Interviewer: The target is an aspartyl/asparaginyl/proline hydroxylase domain-containing protein.

Target sequence: MRYDLEIIKRELTTLPWYKNQIYLQGSSKDMDPIEPTIGQNYLVVDETENKYNIPLFDIPYINGILEEHKLVRTRLMKMKPKTCYYWHNDKTKRLHIPIETHKHCFLLLGDERVHLPADGTAYVIDTTQKHTALNCSKIDRIHIVGAFQ

Starting minibinder sequence: GDDFKLIGFGDGDNVNMEDAREFFELVDEFMDIEDDVENEEDRREDFRRLLKKVRRLKKKVESRDEDDDFLEMFIKTLLEMVEEALQ

Computed backbone of the complex, before any changes:
């Protein structure tokens, strides 16, 4: 499914983003999108991600995408140059919409290396298999990343 | 947990930090060579030298007693980047 990346980028400029991630959906309308309330555990229970199902911002184009795919815990995520995420399995698949990227930003899925271009495509990634991400470029990789239920 | 400046590895992985540092130094070298557009033959020779360094790191990591599947996949990725650059 291909979306209008220019509309997405325009809506994203309205976010009060200053760290490596910002939640686009929360467990309540009052949840801090950058630093969720103390004592929350994101990954302890099977359904903890499902509670993050309330849109936090007036970004109607993006929110329509989240509703269309019934996504939960959708975040805008930044990956700095020369970093990687922890090698792991997720409970469910992820949807990725690349916003800013480089040909040397990779997802490593089992034995496969994949690059997702920023062309407005929403990519469904089977992150239930062992995986990580690696940024071998000089720029920040910025994706919208949502979890399937 | 200790922050290791050059990598975003989780503390729960059995990652050899000296090898991880070497890996990212080779990534830096790749990016420096890629940015140097003065002479195509010099760039290709530099990539060939880099390829040898990456292969040496690969052999070193593979020869260790403990499996490091995580770093092996990263090294494979860098090998492929260099091989593609030499095409």
């Amino acid at each position: 499914m291909r979306y209008d990346l220019e509309i997405i980028k325009r809506e994203l400029t309205t976010l009060p983003w200053y760290k490596n991630q910002i939640y686009l959906q929360g467990s309540s309308k009052d949840m801090d999108p950058i630093e969720p309330t103390i004592g929350q555990n994101y990954l302890v229970v099977d359904e903890t991600e499902n509670k993050y199902n309330i849109p936090l911002f007036d970004i109607p184009y993006i929110n329509g995408i989240l509703e269309e795919h019934k996504l939960v815990r959708t975040r805008l995520m930044k990956m700095k140059p020369k970093t990687c995420y922890y090698w792991h399995n997720d409970k469910t698949k992820r949807l990725h919409i690349p916003i800013e990227t480089h040909k040397h930003c990779f997802l490593l899925l089992g034995d496969e290396r994949v690059h997702l271009p920023a062309d407005g495509t929403a990519y469904v990634i089977d992150t239930t298999q062992k995986h990580t991400a690696l940024n071998c470029s000089k720029i920040d990789r910025i994706h919208i990343v949502g979890a399937f239920q | 947990g200790d922050d290791f400046k050059l990598i975003g590895f989780g503390d729960g992985d059995n990652v050899n930090m000296e090898d991880a540092r070497e890996f990212f130094e080779l990534v830096d070298e790749f990016m420096d060579i890629e940015d140097d557009v003065e002479n195509e033959e010099d760039r290709r020779e530099d990539f060939r030298r880099l390829l040898k360094k990456v292969r040496r790191l690969k052999k070193k990591v593979e020869s260790r007693d403990e499996d490091d599947d995580f770093l092996e996949m990263f090294i494979k990725t860098l090998l492929e980047m260099v091989e593609e650059a030499l095409q």

Designer: All structures and effects on binding here are computed predictions, plausible at best, and none is measured.

Interviewer: The first mutant is D35Y. Binder D35, in helix 1, forms a salt bridge with target K138. What happens?

Designer: The predicted effect is negative. The tyrosine only grazes K138, and a neutral ring probably cannot make up for the lost charge pairing. The starting sequence remains the working design.

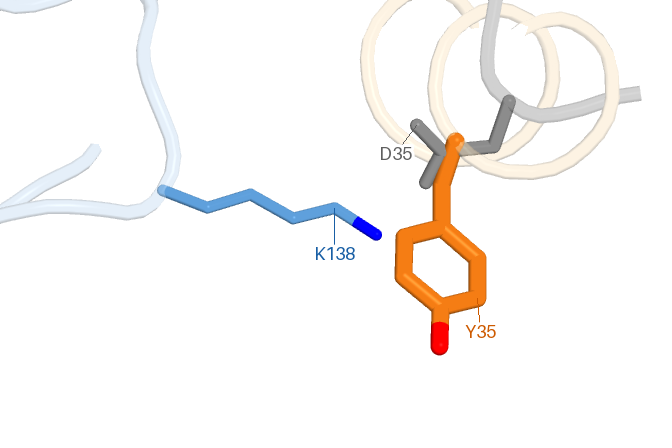
D35Y beside target K138, with the old side chain in gray, the new one in orange and the target in blue. Dashes in these pictures mark polar contacts in a single prediction; some don't hold up in repeat predictions, and the text doesn't count them.

Interviewer: What about F70W+T77F, in helix 3? F70 rests against target C84 and W87, and T77 against target F106 and R113.

Designer: The predicted effect is strongly negative, and no reliable binding arrangement emerges. Both side chains grow, so crowding is plausible, but I cannot tell which is responsible.

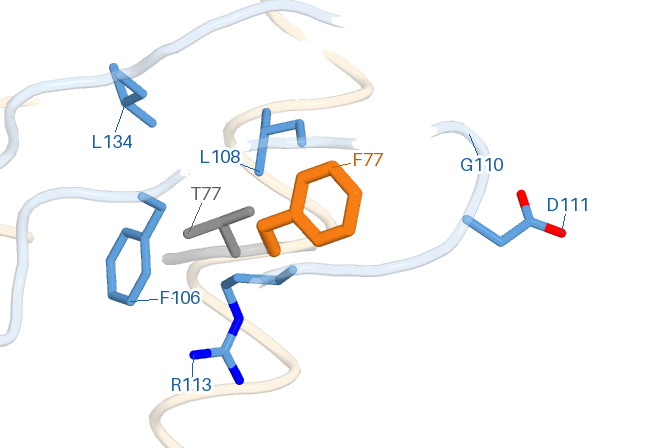
T77F with target F106, L108, G110, D111, R113 and L134.

Interviewer: Binder E80, also in helix 3, lies against target R113 and forms a salt bridge with it. How does E80L fare?

Designer: Its predicted effect is negative. Leucine hardly reaches R113, and the binder shifts on the target. The arginine seems to need an opposite charge here.

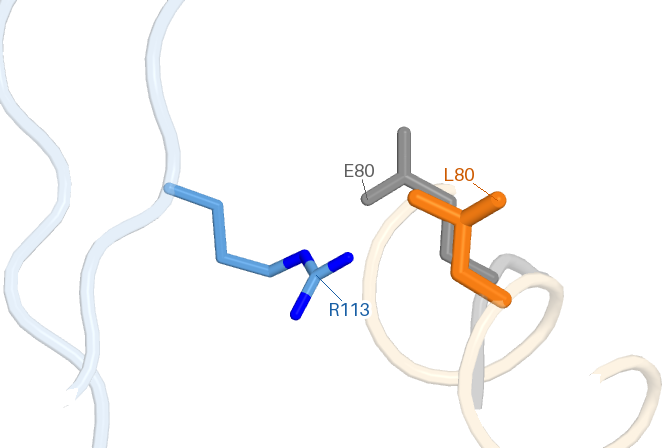
E80L beside target R113.

Interviewer: Next is F70L, at the phenylalanine touching target C84 and W87.

Designer: The predicted effect is positive, and this becomes the working design. Leucine gives up C84, keeps W87 and adds target Y86 and T132. Binder V15 also gains contact with Y86, and binder M73 with W87. A smaller, branched hydrophobic side chain may let the binder settle more closely against these aromatic residues.

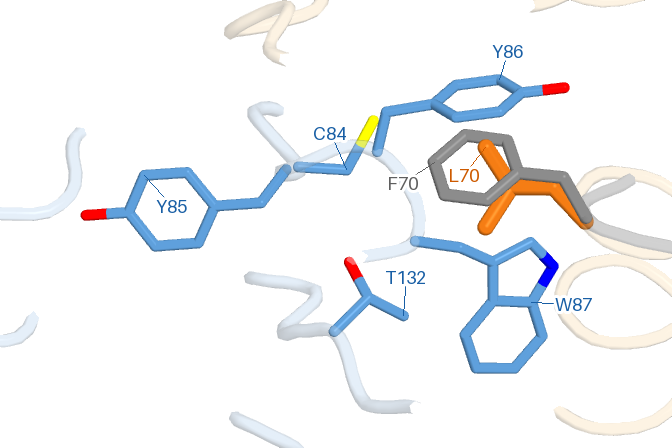
F70L among target C84, Y85, Y86, W87 and T132.

Interviewer: Binder V27, in helix 1, touches target C136. What does V27F do?

Designer: It has a large negative predicted effect. The ring reaches target H104 and F106 as well as C136, and other contacts rearrange. Binder M31 and E34 now engage H104 while binder F30 loses it, and binder V15 leaves target Y86. The extra bulk probably displaces neighbors that already fit, so touching more of the target need not help.

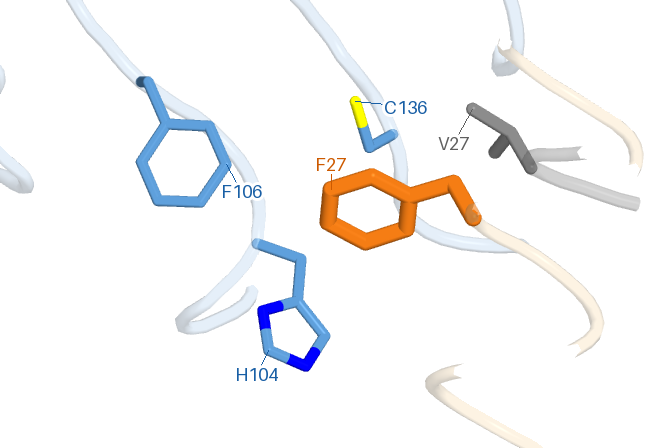
V27F with target H104, F106 and C136.

Interviewer: Then L6Y+E34A. L6, in the binder's first strand, lies against target C84 and Y86, while E34, in helix 1, just brushes target H104.

Designer: For this pair the predicted effect is strongly negative. Y6 keeps C84 but loses Y86, and A34 makes no lasting contact. Binder V15 and L70 also lose Y86, and L70 loses target T132. Tyrosine may disrupt the packing around Y86, though the loss of the glutamate could matter too.

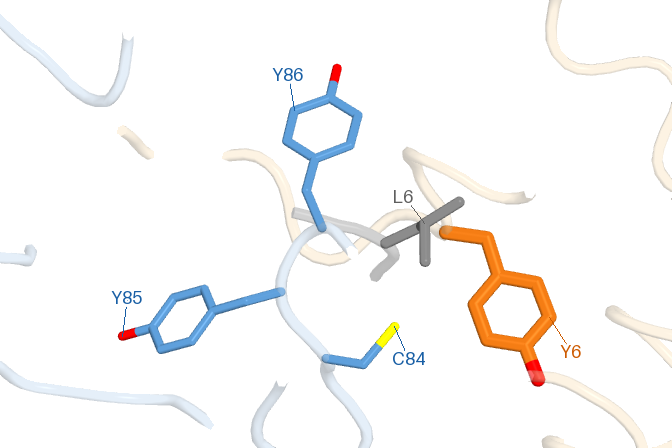
L6Y with target C84, Y85 and Y86.

Interviewer: And D13F+F30T? D13, in a binder loop, grazes target Y86, and F30, in helix 1, leans on target H104.

Designer: Again the predicted effect is large and negative. F13 settles against Y86, but binder V15 loses that contact, and T30 has no stable partner. The new ring may merely displace V15, while threonine looks too short to cover H104. Their separate contributions are unknown.

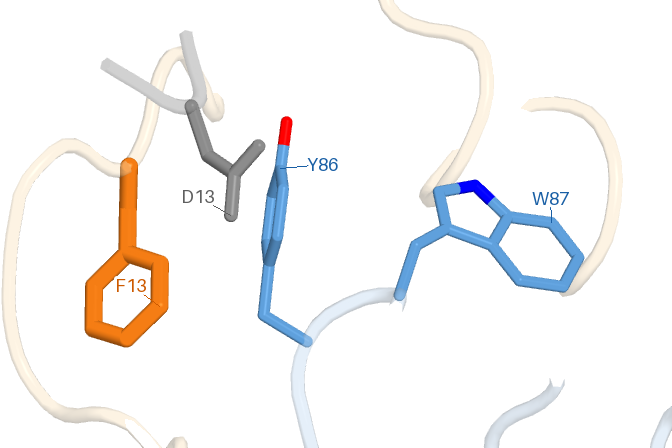
D13F near target Y86 and W87.

Interviewer: F30A+E80L changes the ring on target H104 and the glutamate paired with target R113. What is the result?

Designer: A strongly negative predicted effect, with no dependable placement of the binder. E80L alone was unfavorable in the starting design, and removing the ring probably compounds that by weakening a second helix's hold.

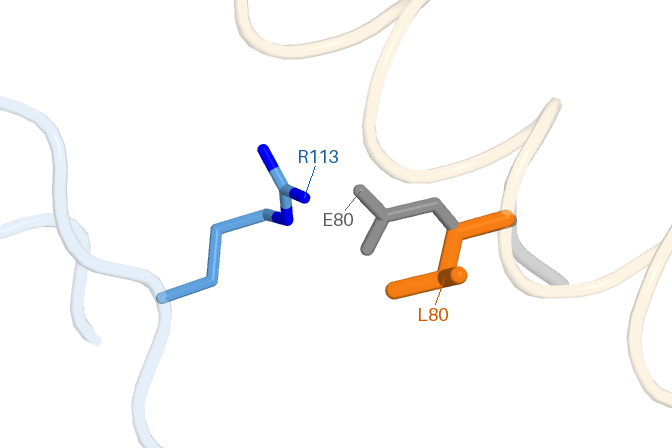
E80L, from the double mutant, beside target R113.

Interviewer: Binder F24, in helix 1, now contacts target K82, C84 and L134. How about F24W?

Designer: Here the predicted effect is positive, so W24 joins L70 in the working design. Tryptophan keeps K82 and L134 and trades C84 for target T83, N135 and C136. This patch, where target strands run side by side, apparently has room for a broader ring.

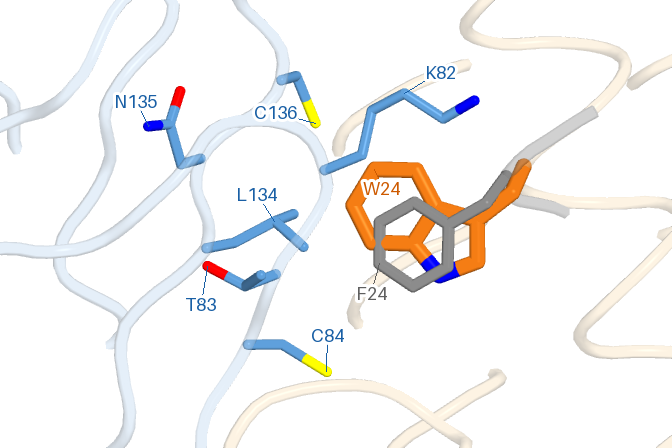
F24W with target K82, T83, C84, L134, N135 and C136.

Interviewer: Next comes E80D+E84L. Both of these helix 3 glutamates form salt bridges with target R113.

Designer: The predicted effect is strongly negative. Both bridges vanish, D80 has no steady partner, and L84 only skims target D111. The binder shifts, losing contacts with target K82, T83 and L134, while binder M31 moves onto target H104, F106 and C136. Aspartate may be too short despite its charge, but the simultaneous loss of E84 leaves that uncertain.

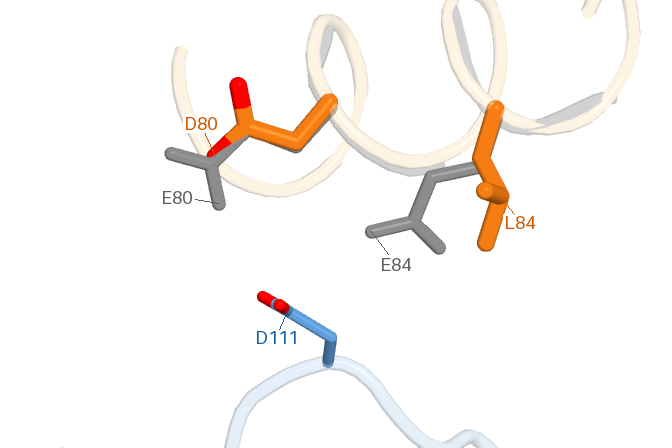
E80D+E84L near target D111, with the old binder overlaid on the new pose.

Interviewer: What about E62K? Binder E62 is in helix 2 and has no lasting contact with the target.

Designer: The predicted effect is neutral, and the working design keeps E62. Lysine makes no stable contact either, which probably explains why reversing the charge matters so little.

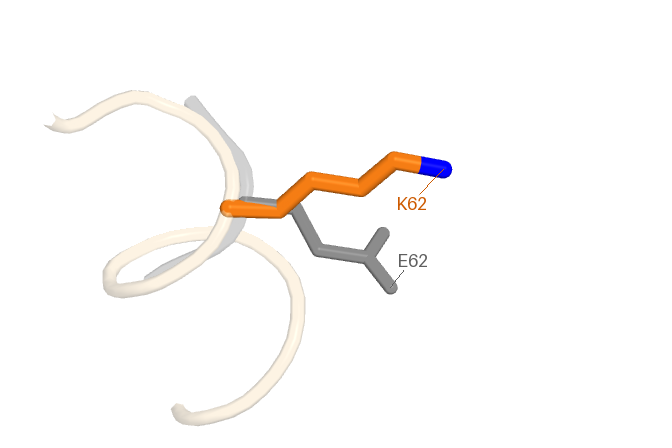
E62K, with no target residue close enough to be drawn.

Interviewer: Binder M31, in helix 1, lies against target S137 and K138. What does M31N bring?

Designer: Essentially no predicted change, so M31 stays. Asparagine keeps K138 and forms a hydrogen bond to the backbone of target C136, while binder E80 gains packing against target R113. A polar contact seems able to stand in for methionine's packing along this loop.

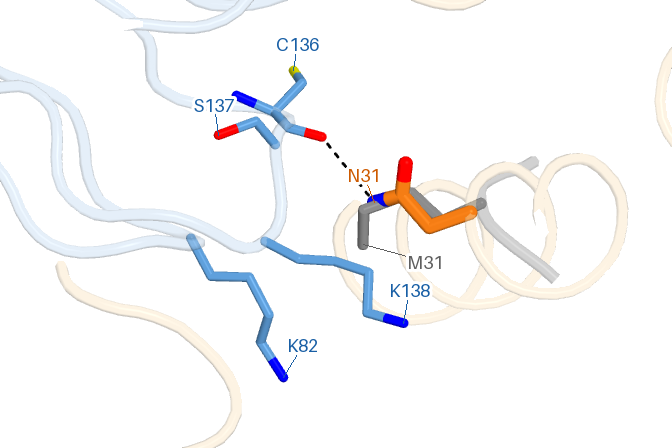
M31N with target K82, C136, S137 and K138.

Interviewer: L70F restores the original residue where leucine touches target Y86, W87 and T132. How does it compare?

Designer: The predicted effect is negative. Phenylalanine returns to C84 and W87 and loses Y86 and T132. The preference for leucine therefore holds with W24 present, presumably for the same reason of shape.

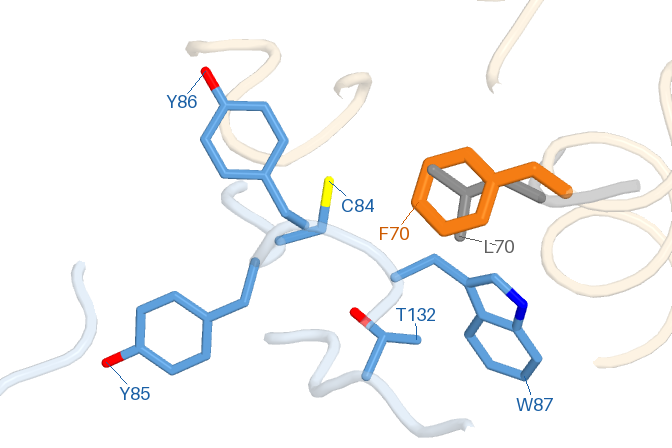
L70F among target C84, Y85, Y86, W87 and T132.

Interviewer: Now T77D, at the threonine lying against target F106 and R113.

Designer: That mutation has a large negative predicted effect. Aspartate forms a salt bridge with R113 but loses F106. Binder F23 also loses target L134, and binder L70 loses target T132. Placing a charge beside a hydrophobic patch probably costs more than the bridge returns, especially as E80 and E84 already pair with that arginine.

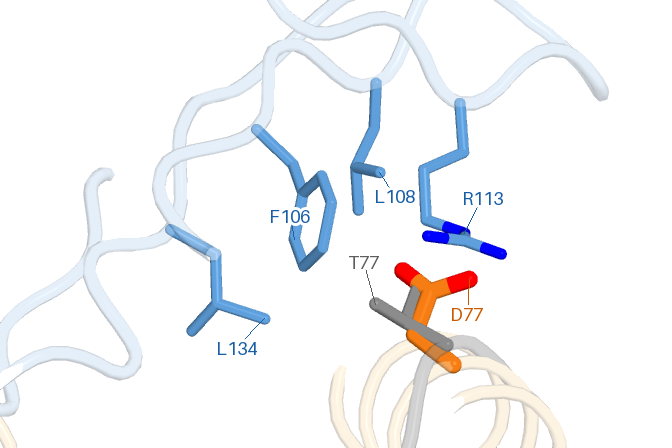
T77D with target F106, L108, R113 and L134.

Interviewer: Binder W24 spans target K82, T83, L134, N135 and C136. What happens with W24A?

Designer: Its predicted effect is negative. Alanine retains only a glancing contact with K82. Taken with F24W, this suggests that the position rewards a large surface spread across the target strands.

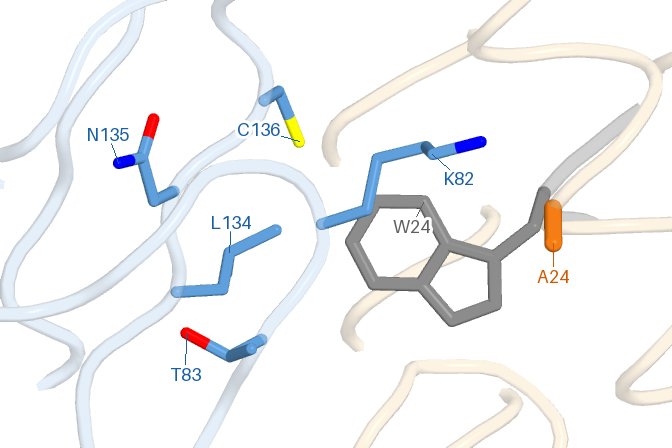
W24A with target K82, T83, L134, N135 and C136.

Interviewer: Binder F4, in the opening loop, has no consistent target contact. And F4Y?

Designer: The predicted effect is negligible, and F4 stays. Tyrosine just brushes target K82, so its hydroxyl seems to find little to do.

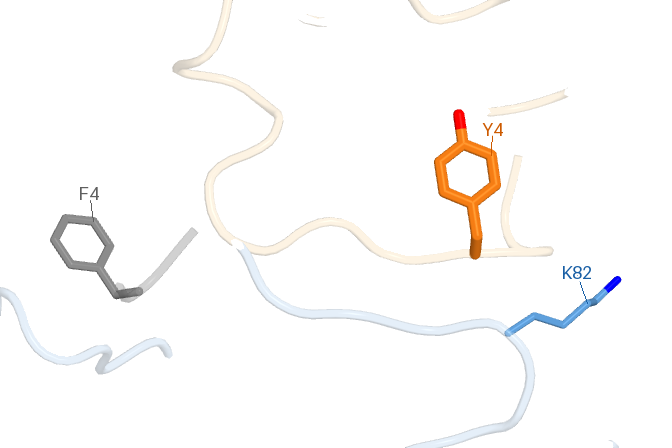
F4Y near target K82, with the old binder overlaid on the new pose.

Interviewer: Next is I7Y+G8A. I7, in the binder's first strand, contacts target T83 and Y85, while G8, in the following loop, has no steady partner.

Designer: Together they have a neutral predicted effect, and neither is kept. Y7 retains both contacts and makes a backbone hydrogen bond with target C84, while A8 touches target Y86. These additions do not explain why nothing improves.

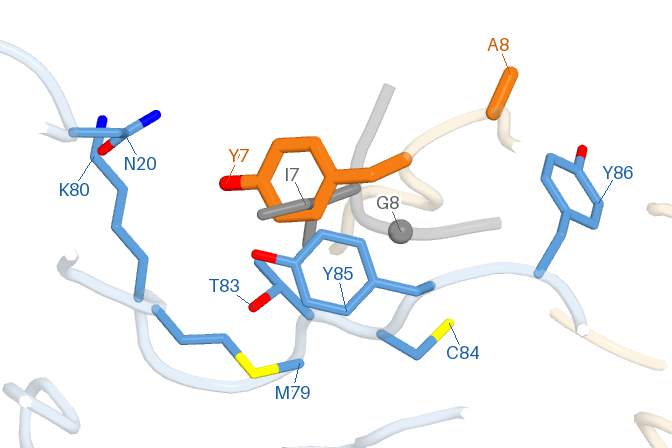
I7Y+G8A with target N20, M79, K80, T83, C84, Y85 and Y86.

Interviewer: Binder F74, in helix 3, sits against target C84, L108, T132 and L134. What does F74L do?

Designer: The prediction is about unchanged, so F74 remains. Leucine keeps C84 and L134 but loses L108 and T132. Binder F23 also loses L134, and binder L70 loses T132. Those losses would suggest a penalty, but perhaps a hydrophobic side chain on C84 and L134 is enough.

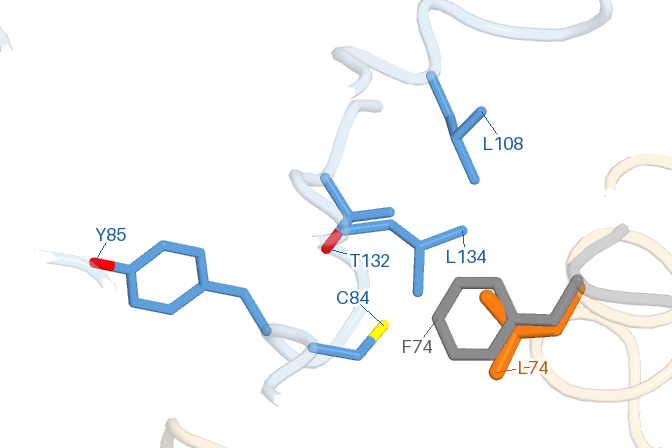
F74L with target C84, Y85, L108, T132 and L134.

Interviewer: Then L6I+M73A. Binder L6 now only grazes target C84, and binder M73, in helix 3, touches target W87 and D111.

Designer: The predicted effect is positive, and both enter the working design. I6 lies against target C84, Y85 and Y86, while A73 keeps W87 and drops D111. Binder F4 gains target K82, and binder W24 loses target T83. Isoleucine's branching suits a strand, and alanine suits a helix and takes nonpolar bulk away from the acidic D111. Either could account for the gain.

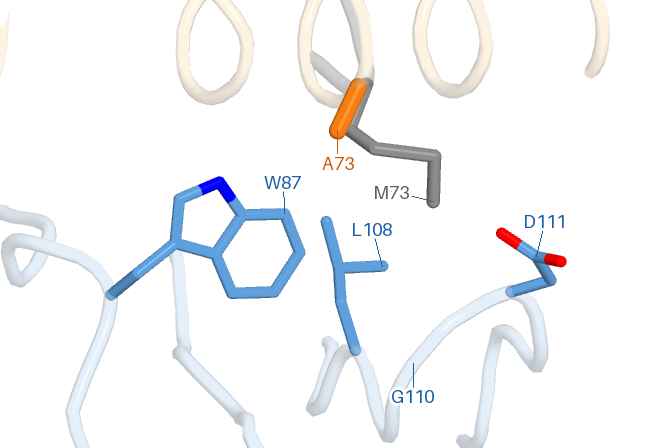
M73A with target W87, L108, G110 and D111.

Interviewer: Which design comes out best overall?

Designer: That one, which carries L6I+F24W+L70 back to the starting sequence's position 70 as F70L, along with M73A. Its predicted improvement over the start is large, and its interface is modelled with confidence.

Final sequence: GDDFKIIGFGDGDNVNMEDAREFWELVDEFMDIEDDVENEEDRREDFRRLLKKVRRLKKKVESRDEDDDLLEAFIKTLLEMVEEALQ

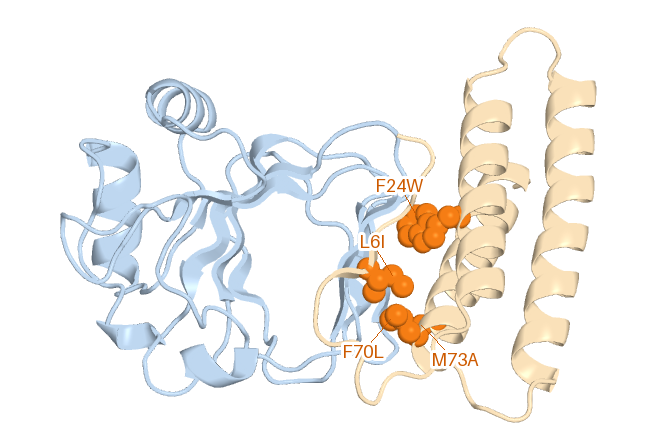
The final complex, with the target in pale blue, the binder in pale orange and side chains that differ from the start as orange spheres.

Interviewer: So what does this target want from a binder?

Designer: The predictions favor a binder strand paired with the target's, with K5 and I7 making backbone hydrogen bonds along target K82 to Y86. Binder I6, V15 and L70 pack around target Y86, and leucine beats phenylalanine at 70. Position 24 favors a broad aromatic ring over target K82 and L134 to C136, while 74 accepts phenylalanine or leucine. Compact, uncharged residues suit 27 and 77. F30 on target H104 looks worth keeping and A73 is accommodated, though both positions were changed only alongside others.

Around that core, the predictions favor acidic partners for the target's basic residues: E80 and E84 for R113, and D35 for K138. Binder D28 also pairs with target K82, though it was never varied. Positions 4, 31 and 62 tolerate the substitutions tried. The things to avoid are a bulky ring at 27, an acid at 77, a tiny side chain at 24, and trading the salt bridges at 35 or 80 for uncharged bulk.